# Refining a minibinder against DNA polymerase III subunit beta

The target was bacterial DNA polymerase III subunit beta, the sliding clamp of DNA replication, although the sequence used may represent only one domain.

Target sequence: MGLIIESTENKKILITGTDIELQTLYGRVEFAARANGKTLEIALSTFASLEAFEAKASVITTSVPMGNLNVELEAGQAQDLDNSLMYMKAALEQEGYSVIIEE

Starting 88-residue minibinder: GPRALSLEEALAEIRRRMPPDIAAEAEALLRRVVEANGETPYAALRRDPDAGEHVVRYREVSEEEAEAGPEAPDPSGPMVNLYVRPNQ

Folding the sequences together gives this model.
Amino acid sequence: MGLIIESTENKKILITGTDIELQTLYGRVEFAARANGKTLEIALSTFASLEAFEAKASVITTSVPMGNLNVELEAGQAQDLDNSLMYMKAALEQEGYSVIIEE
Amino acid sequence: GPRALSLEEALAEIRRRMPPDIAAEAEALLRRVVEANGETPYAALRRDPDAGEHVVRYREVSEEEAEAGPEAPDPSGPMVNLYVRPNQ
């Protein structure tokens, strides 16, 4: 499962070091679950497309930030992939992108 | 032999390598993460030395990387560095 990250009128996706615009990126997340359950650390990796990811292509560096998102959890919130995708989607939407959780 | 472990093999390794009270925390965390994310075959268990707690990092690895196993343990890093295959 991954994220389809789409550019919007107000937030373009640019390949780093160029003025080349992309309409979409495909994102995959990793997360770190902690025994105390207080913080969920989520890392985003982005690829040109789902097909690129499946073909084992390298990550593509763009204006969409890759890196760690740290989420403070409330009691009982699960530390799993579904929640990691949901939190990353929300963070990217706050940046201005349109994001769809995809299989 | 291969370095990727079934969940039960990983739990047995944790029980072998750690004191019982510390092992119980690590086992519970690893089981919870692996069972919740059963379609992705690999997770790595580490101890965070700064926090004094166990961390399970869910990371997608290739079948080749999983079969080769993690690189040599970092002396300052986690006590257990395992790749786990939920499908056994």

The site centered on a target strand spanning R28 to R34, the following loop, and a nearby patch around L81. The binder's second strand paired with this strand through backbone hydrogen bonds, while its second helix packed alongside.

All structures and binding effects here were computed, and none was tested experimentally. A script chose the substitutions, and each variant was built from and compared with the incumbent, the best design up to that point.

## 1. E25W

The E25W variant was predicted to bind about as well as the incumbent, which stayed. In the second helix, E25 had touched target A35, and the larger tryptophan also reached A33 and R34. However, the pose shifted, and binder L29 and N37 lost packing, perhaps canceling the gain.

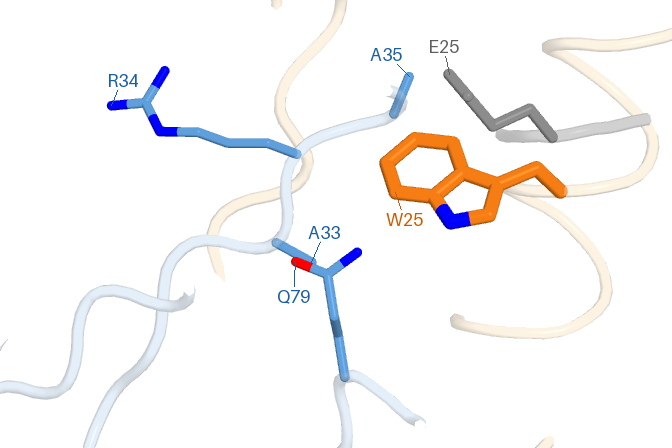
E25W by target A33, R34 and A35, with the old binder overlaid on the new pose (old side chain gray, new orange, target blue). Each close-up shows one of several predicted models, with close polar atoms joined by dashes; the text goes by what most predictions agree on, which may be fewer bonds.

## 2. N37Y

With N37Y, predicted binding went down. This helical asparagine had packed on target F31 and hydrogen-bonded to the backbone of L81. The variant could not be placed reliably, but a bulky ring would plausibly struggle to replace a compact amide there.

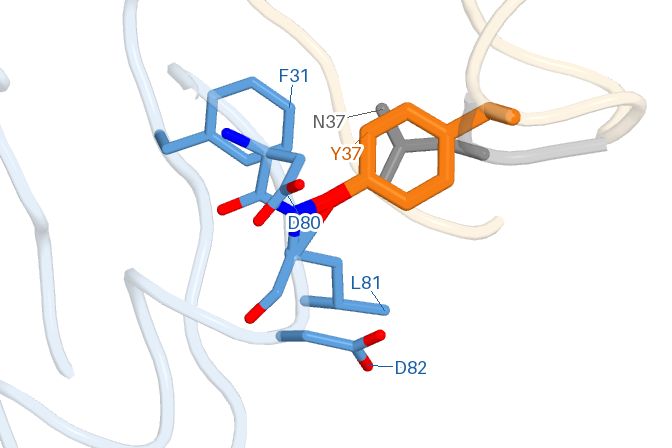
N37Y near target F31, D80, L81 and D82.

## 3. E53D/R57I

For E53D/R57I, the computed affinity declined. On the pairing strand, E53 had formed a salt bridge with target R34 and hydrogen bonds to A35 and N36, while R57 had bridged to target E41. Shortening the acid or removing the positive charge could have mattered, but the uncertain pose left this open.

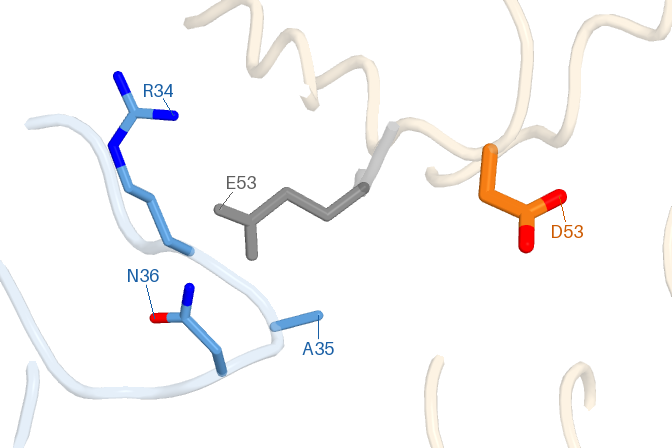
E53D by target R34, A35 and N36, overlaid on the earlier pose.

## 4. E25R/V33L/A51S/R57F

The E25R/V33L/A51S/R57F variant was expected to bind less tightly than the incumbent. Binder E25 and V33 had packed on target A35 and F31, and loop residue A51 had only grazed R34. Phenylalanine could not keep R57's salt bridge, but no dependable complex emerged and no substitution could be singled out.

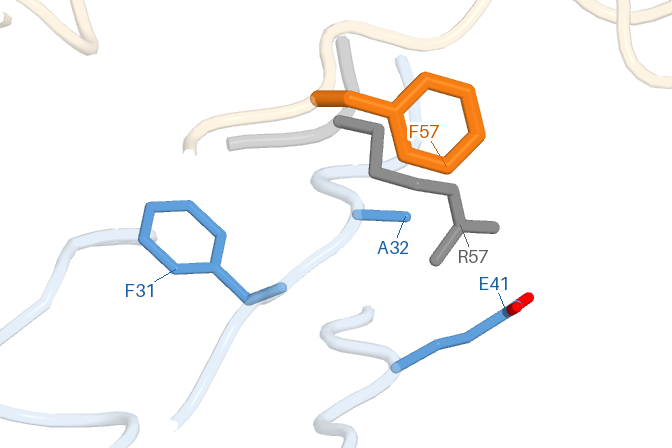
R57F near target F31, A32 and E41.

## 5. D48W/Y58R

Modeled binding fell with D48W/Y58R, and the pose was uncertain. D48, on the first strand, had formed a salt bridge with target R34, while Y58 had rested against F31 and L81. The pair removed a complementary charge and put a charge beside a hydrophobic patch, either of which could be costly.

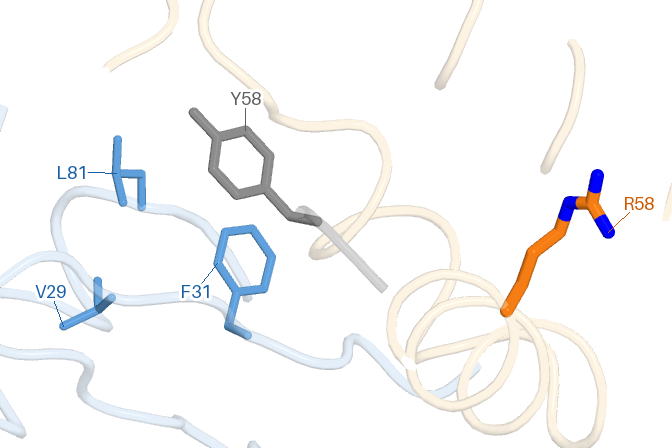
Y58R by target V29, F31 and L81, overlaid on the earlier pose.

## 6. E53R/V55A

For E53R/V55A, the predicted affinity dropped, with no reliable placement. Both strand residues had contacted target R34. Arginine presumably turned attraction into repulsion, while alanine offered less surface than valine for packing on target A32 and R34.

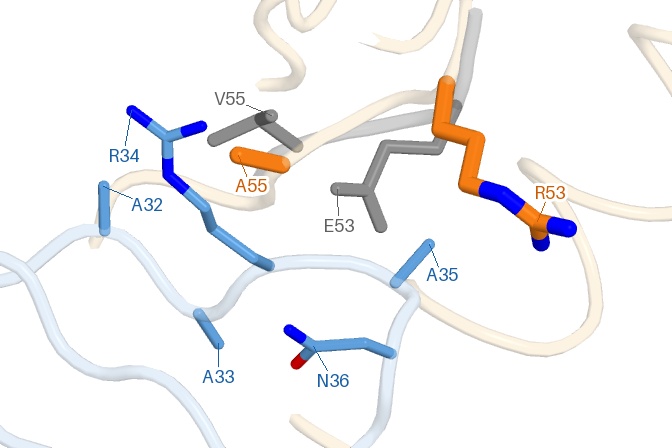
E53R/V55A near target residues A32 through N36.

## 7. E39R/H54V/V56A/Y58F

The E39R/H54V/V56A/Y58F variant was predicted to bind far more tightly and became the incumbent. Loop position 39, previously without steady contact, now packed on target M1. Binder A56 and F58 kept their backbone hydrogen bonds, whereas V54 only brushed the target and lacked histidine's backbone bond to A35. Without the tyrosine hydroxyl, F58 packed on F31 and A33 instead of F31 and L81.

Binder E60 also gained contacts with M1 and L81, although L29, N37 and V55 lost some packing. A better fit around the hydrophobic patch may have helped, but the credit belonged to the whole set.

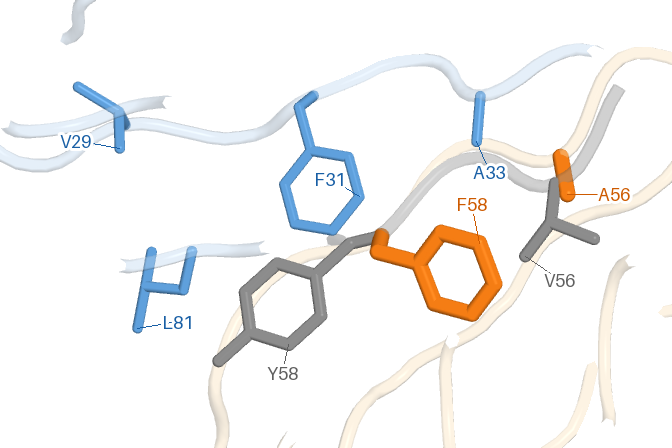
Y58F and V56A near target V29, F31, A33 and L81.

## 8. F58M

With F58M, computed binding went down sharply, and the model gave no trustworthy pose. F58 had packed on target F31 and A33. Because methionine is also hydrophobic, the result suggested that the flat, rigid ring itself mattered.

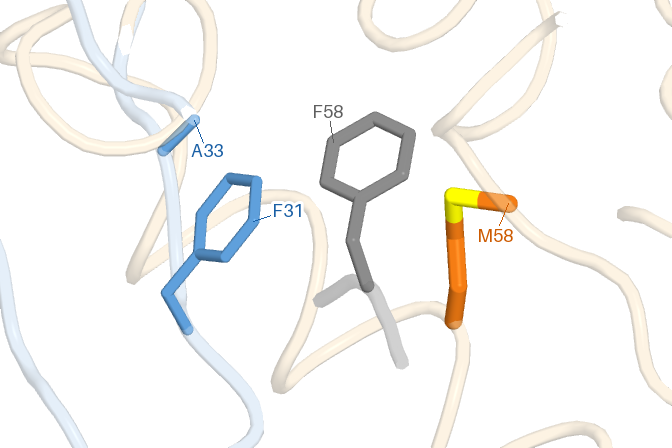
F58M by target F31 and A33, overlaid on the earlier pose.

## 9. E60D

For E60D, the modeled affinity declined. Aspartate kept this strand position's salt bridge with target R28, its hydrogen bond to the M1 backbone and its packing on L81. The contacts therefore did not explain the loss, though a shorter side chain may make them with poorer geometry.

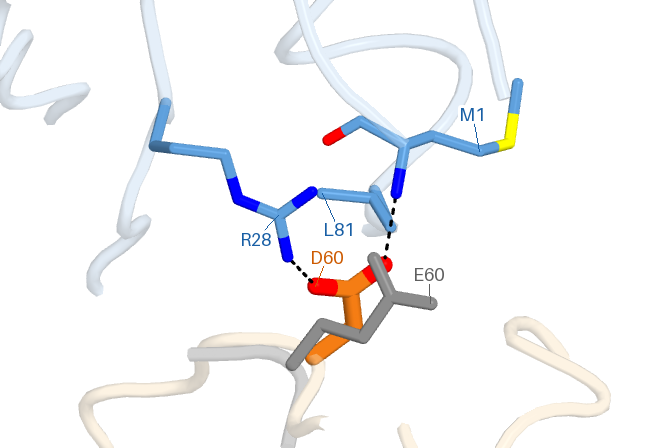
E60D near target M1, R28 and L81.

## 10. E53Q/A56R

The E53Q/A56R variant was expected to bind far less tightly, and its placement was doubtful. Glutamine could not preserve E53's salt bridge with target R34. Arginine added bulk and charge where binder A56 had paired with the backbone of target A33. Either could have been responsible.

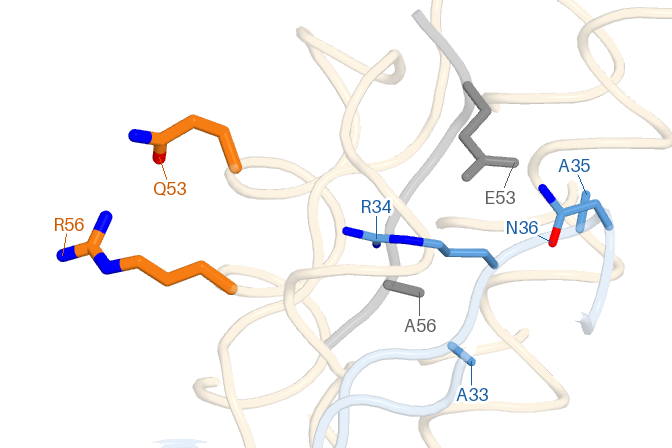
E53Q/A56R by target A33 through N36, overlaid on the earlier pose.

## 11. V33I/D48E/R57F/E60M

Predicted binding fell steeply with V33I/D48E/R57F/E60M. The first two substitutions conservatively enlarged residues touching target F31 and R34, while the others removed the charges facing target E41 and R28. Lost salt bridges were a plausible cause, although no credible pose was available to check.

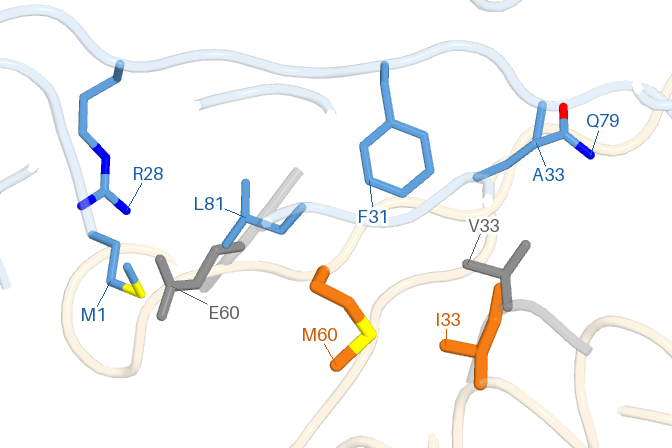
E60M and V33I by target M1, R28, F31 and L81, overlaid on the earlier pose.

## 12. P41A/R57H

For P41A/R57H, the computed affinity improved, and the variant became the incumbent. Histidine traded arginine's contacts with target A32 and E41 for packing and a hydrogen bond with E30, so that salt bridge seemed dispensable. Binder position 41 made no steady contact, but replacing proline may have favored the first strand's structure.

Elsewhere, binder L29 and R39 gained packing, F58 lost contact with A33, and R46 approached the like-charged target R34. Neither substitution was tested alone.

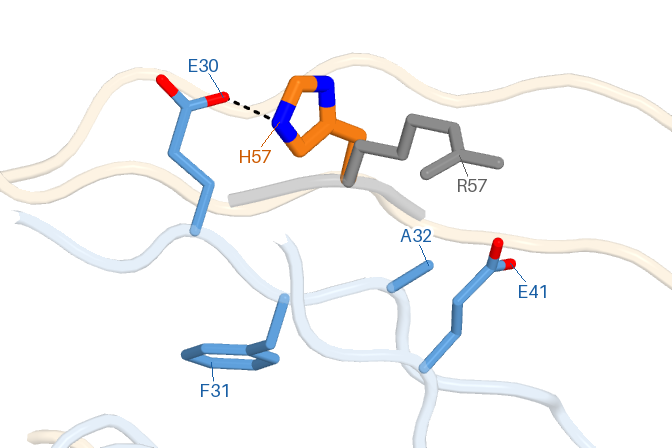
R57H near target E30, F31, A32 and E41.

## 13. A43M

The A43M variant was predicted to bind more tightly and replaced the incumbent. Neither side chain at this first-strand position steadily touched the target. Binder N37 and R39 nevertheless regained packing on F31 and M1, while R59 lost a salt bridge with E30. The effect was probably indirect, perhaps through packing within the binder.

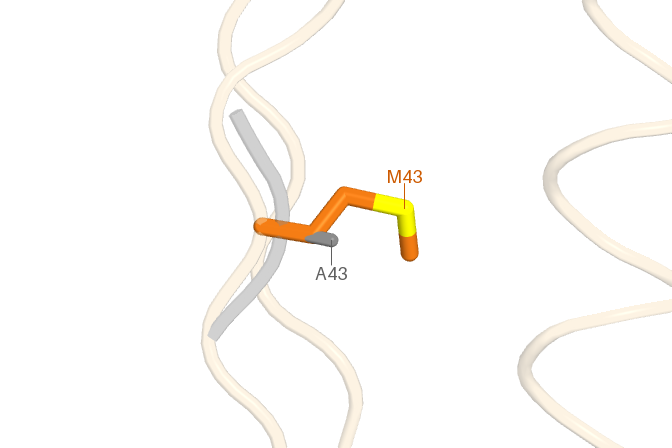
A43M, with no target residue close enough to be drawn.

## 14. L29H/E60I

With L29H/E60I, modeled binding dropped greatly and the pose became unreliable. Histidine brought polarity where helical L29 had packed on target A33, R34 and A35. Isoleucine could make neither of E60's polar contacts, with R28 and M1. Both changes plausibly mismatched their surroundings.

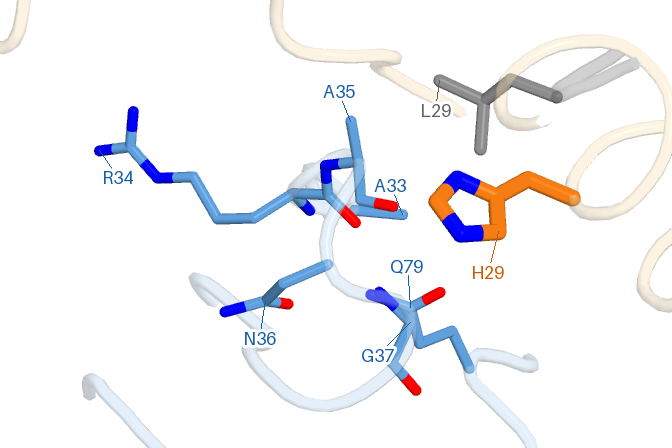
L29H near target A33 through G37 and Q79.

## 15. E60L

For E60L, the predicted affinity declined steeply, with no convincing pose. Leucine might still pack on target L81, but could not engage R28's charge or hydrogen-bond to M1. Together with E60D, this suggested a need for both glutamate's charge and its length.

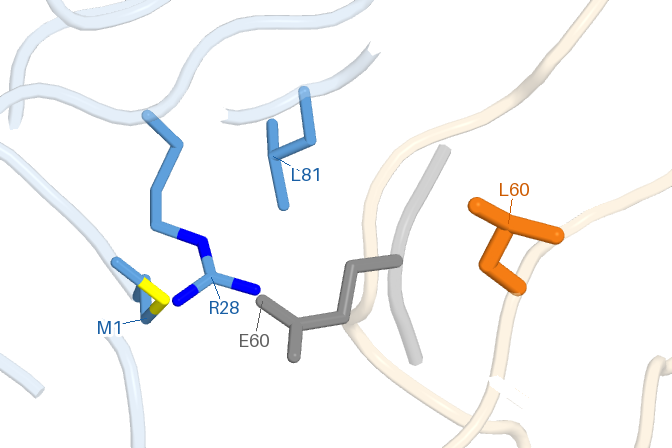
E60L near target M1, R28 and L81.

## 16. V33L/N37R

The V33L/N37R variant was expected to bind much less tightly than the incumbent. Leucine added packing on target A33, and arginine formed a salt bridge with D82. However, N37's packing on F31 and D80 and its hydrogen bond to L81 disappeared.

Binder R39 also lost its own bridge with D82, and R32 and E53 lost hydrogen bonds to the target backbone. The new salt bridge appeared to displace an existing one.

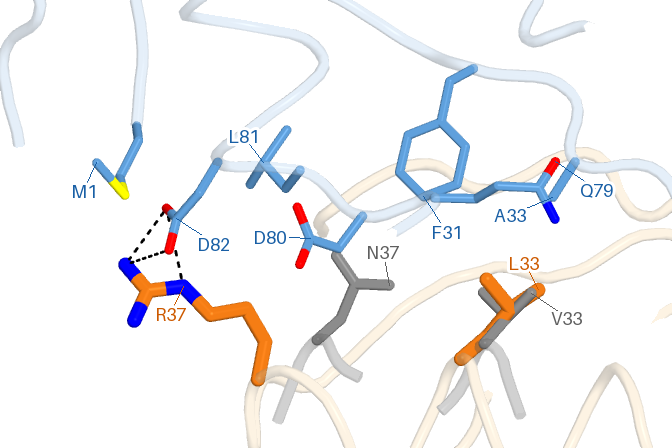
N37R and V33L near target F31, A33, L81 and D82.

## 17. L29S/R32L/F58E/R59Q

Computed binding went far down with L29S/R32L/F58E/R59Q, and the complex was poorly defined. Hydrophobic L29 and F58 became polar, leucine could not replace R32's hydrogen bonds to the backbone of target R34 and A35, and R59's contact with E30 was put at risk. Several losses may have compounded.

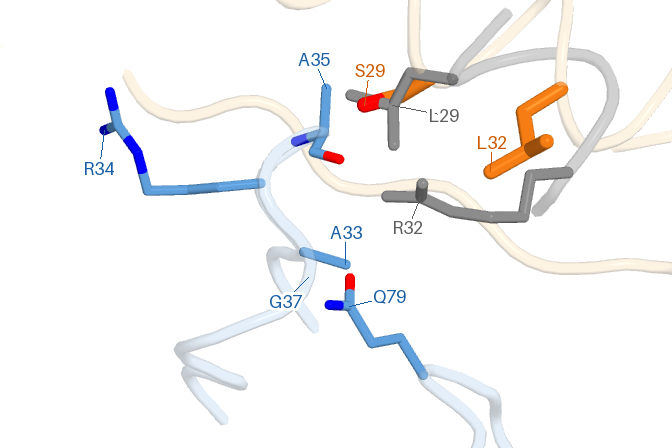
L29S/R32L near target A33, R34, A35 and Q79.

## 18. V33L/E53D

For V33L/E53D, the modeled affinity held roughly steady, and the incumbent stayed. Leucine reached target A33 and Q79 as well as F31, though binder N37 lost its F31 contact. Aspartate retained the R34 salt bridge and an N36 hydrogen bond, but gave up packing and bonds to the target backbone.

Both substitutions thus seemed tolerable together, which pointed to N37R as the likelier liability in variant 16.

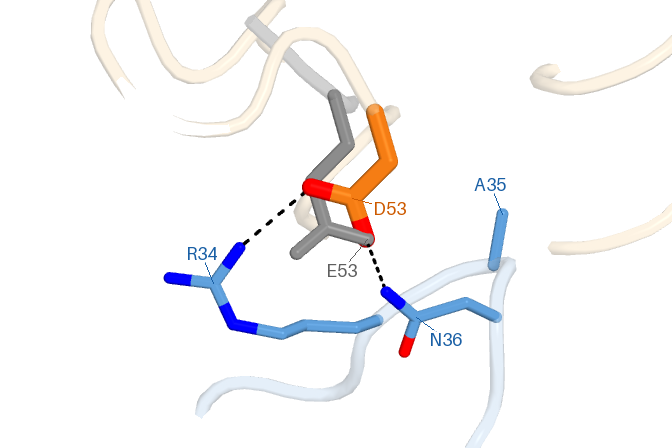
E53D near target R34, A35 and N36.

## 19. A23L/A56L/H57A/N81E

The A23L/A56L/H57A/N81E variant was predicted to bind about as well as the incumbent, which was retained. Binder positions 23 and 81 remained without steady target contacts, and L56 kept the backbone bond to A33. Alanine lost histidine's contacts with target E30, while binder R32 gained a hydrogen bond to Q79. Histidine therefore appeared nonessential in this combination.

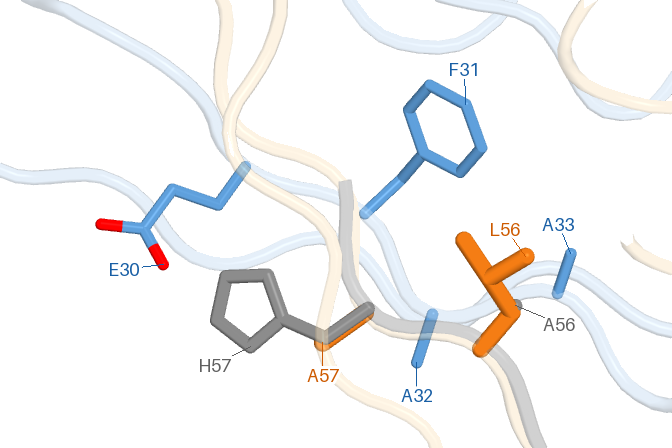
A56L/H57A near target E30 through A33.

## The final design and what the target favors

The best design was variant 13, carrying E39R/P41A/A43M/H54V/V56A/R57H/Y58F. It was predicted to bind far more tightly than the starting design, with a confidently modeled interface.

Final sequence: GPRALSLEEALAEIRRRMPPDIAAEAEALLRRVVEANGRTAYMALRRDPDAGEVVAHFREVSEEEAEAGPEAPDPSGPMVNLYVRPNQ

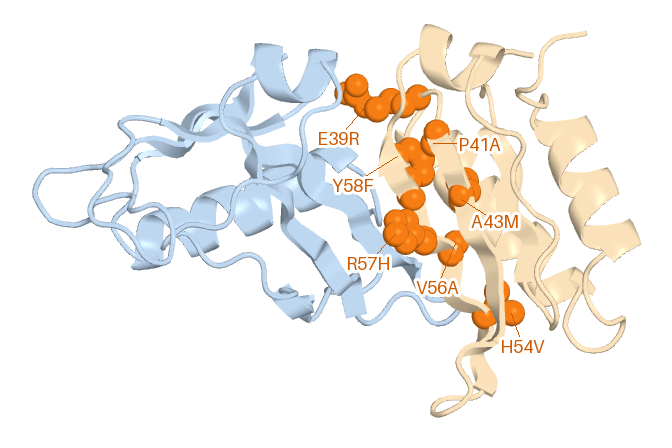
The final complex, with the target pale blue, the binder pale orange and substituted side chains as orange spheres.

The predictions favored a strand pairing through binder positions 54, 56 and 58 with target A35, A33 and F31. They also favored an aromatic ring at 58 against F31, with hydrophobic support from binder L29 and valine or leucine at 33. Acids suited the target's arginines: glutamate at 60 for R28, and D48 plus glutamate or aspartate at 53 for R34.

Compact N37 suited the L81 backbone, while binder R39 met target D82 and R32 bonded to the backbone of R34 and A35. Positions 56 and 57 allowed some variety, and methionine at 43 appeared to help from outside the interface.

The models argued most clearly against enlarging N37, removing the ring at 58, and shortening or neutralizing E60. Evidence from combined substitutions also discouraged polar residues at 29 and loss of the acids facing target R34.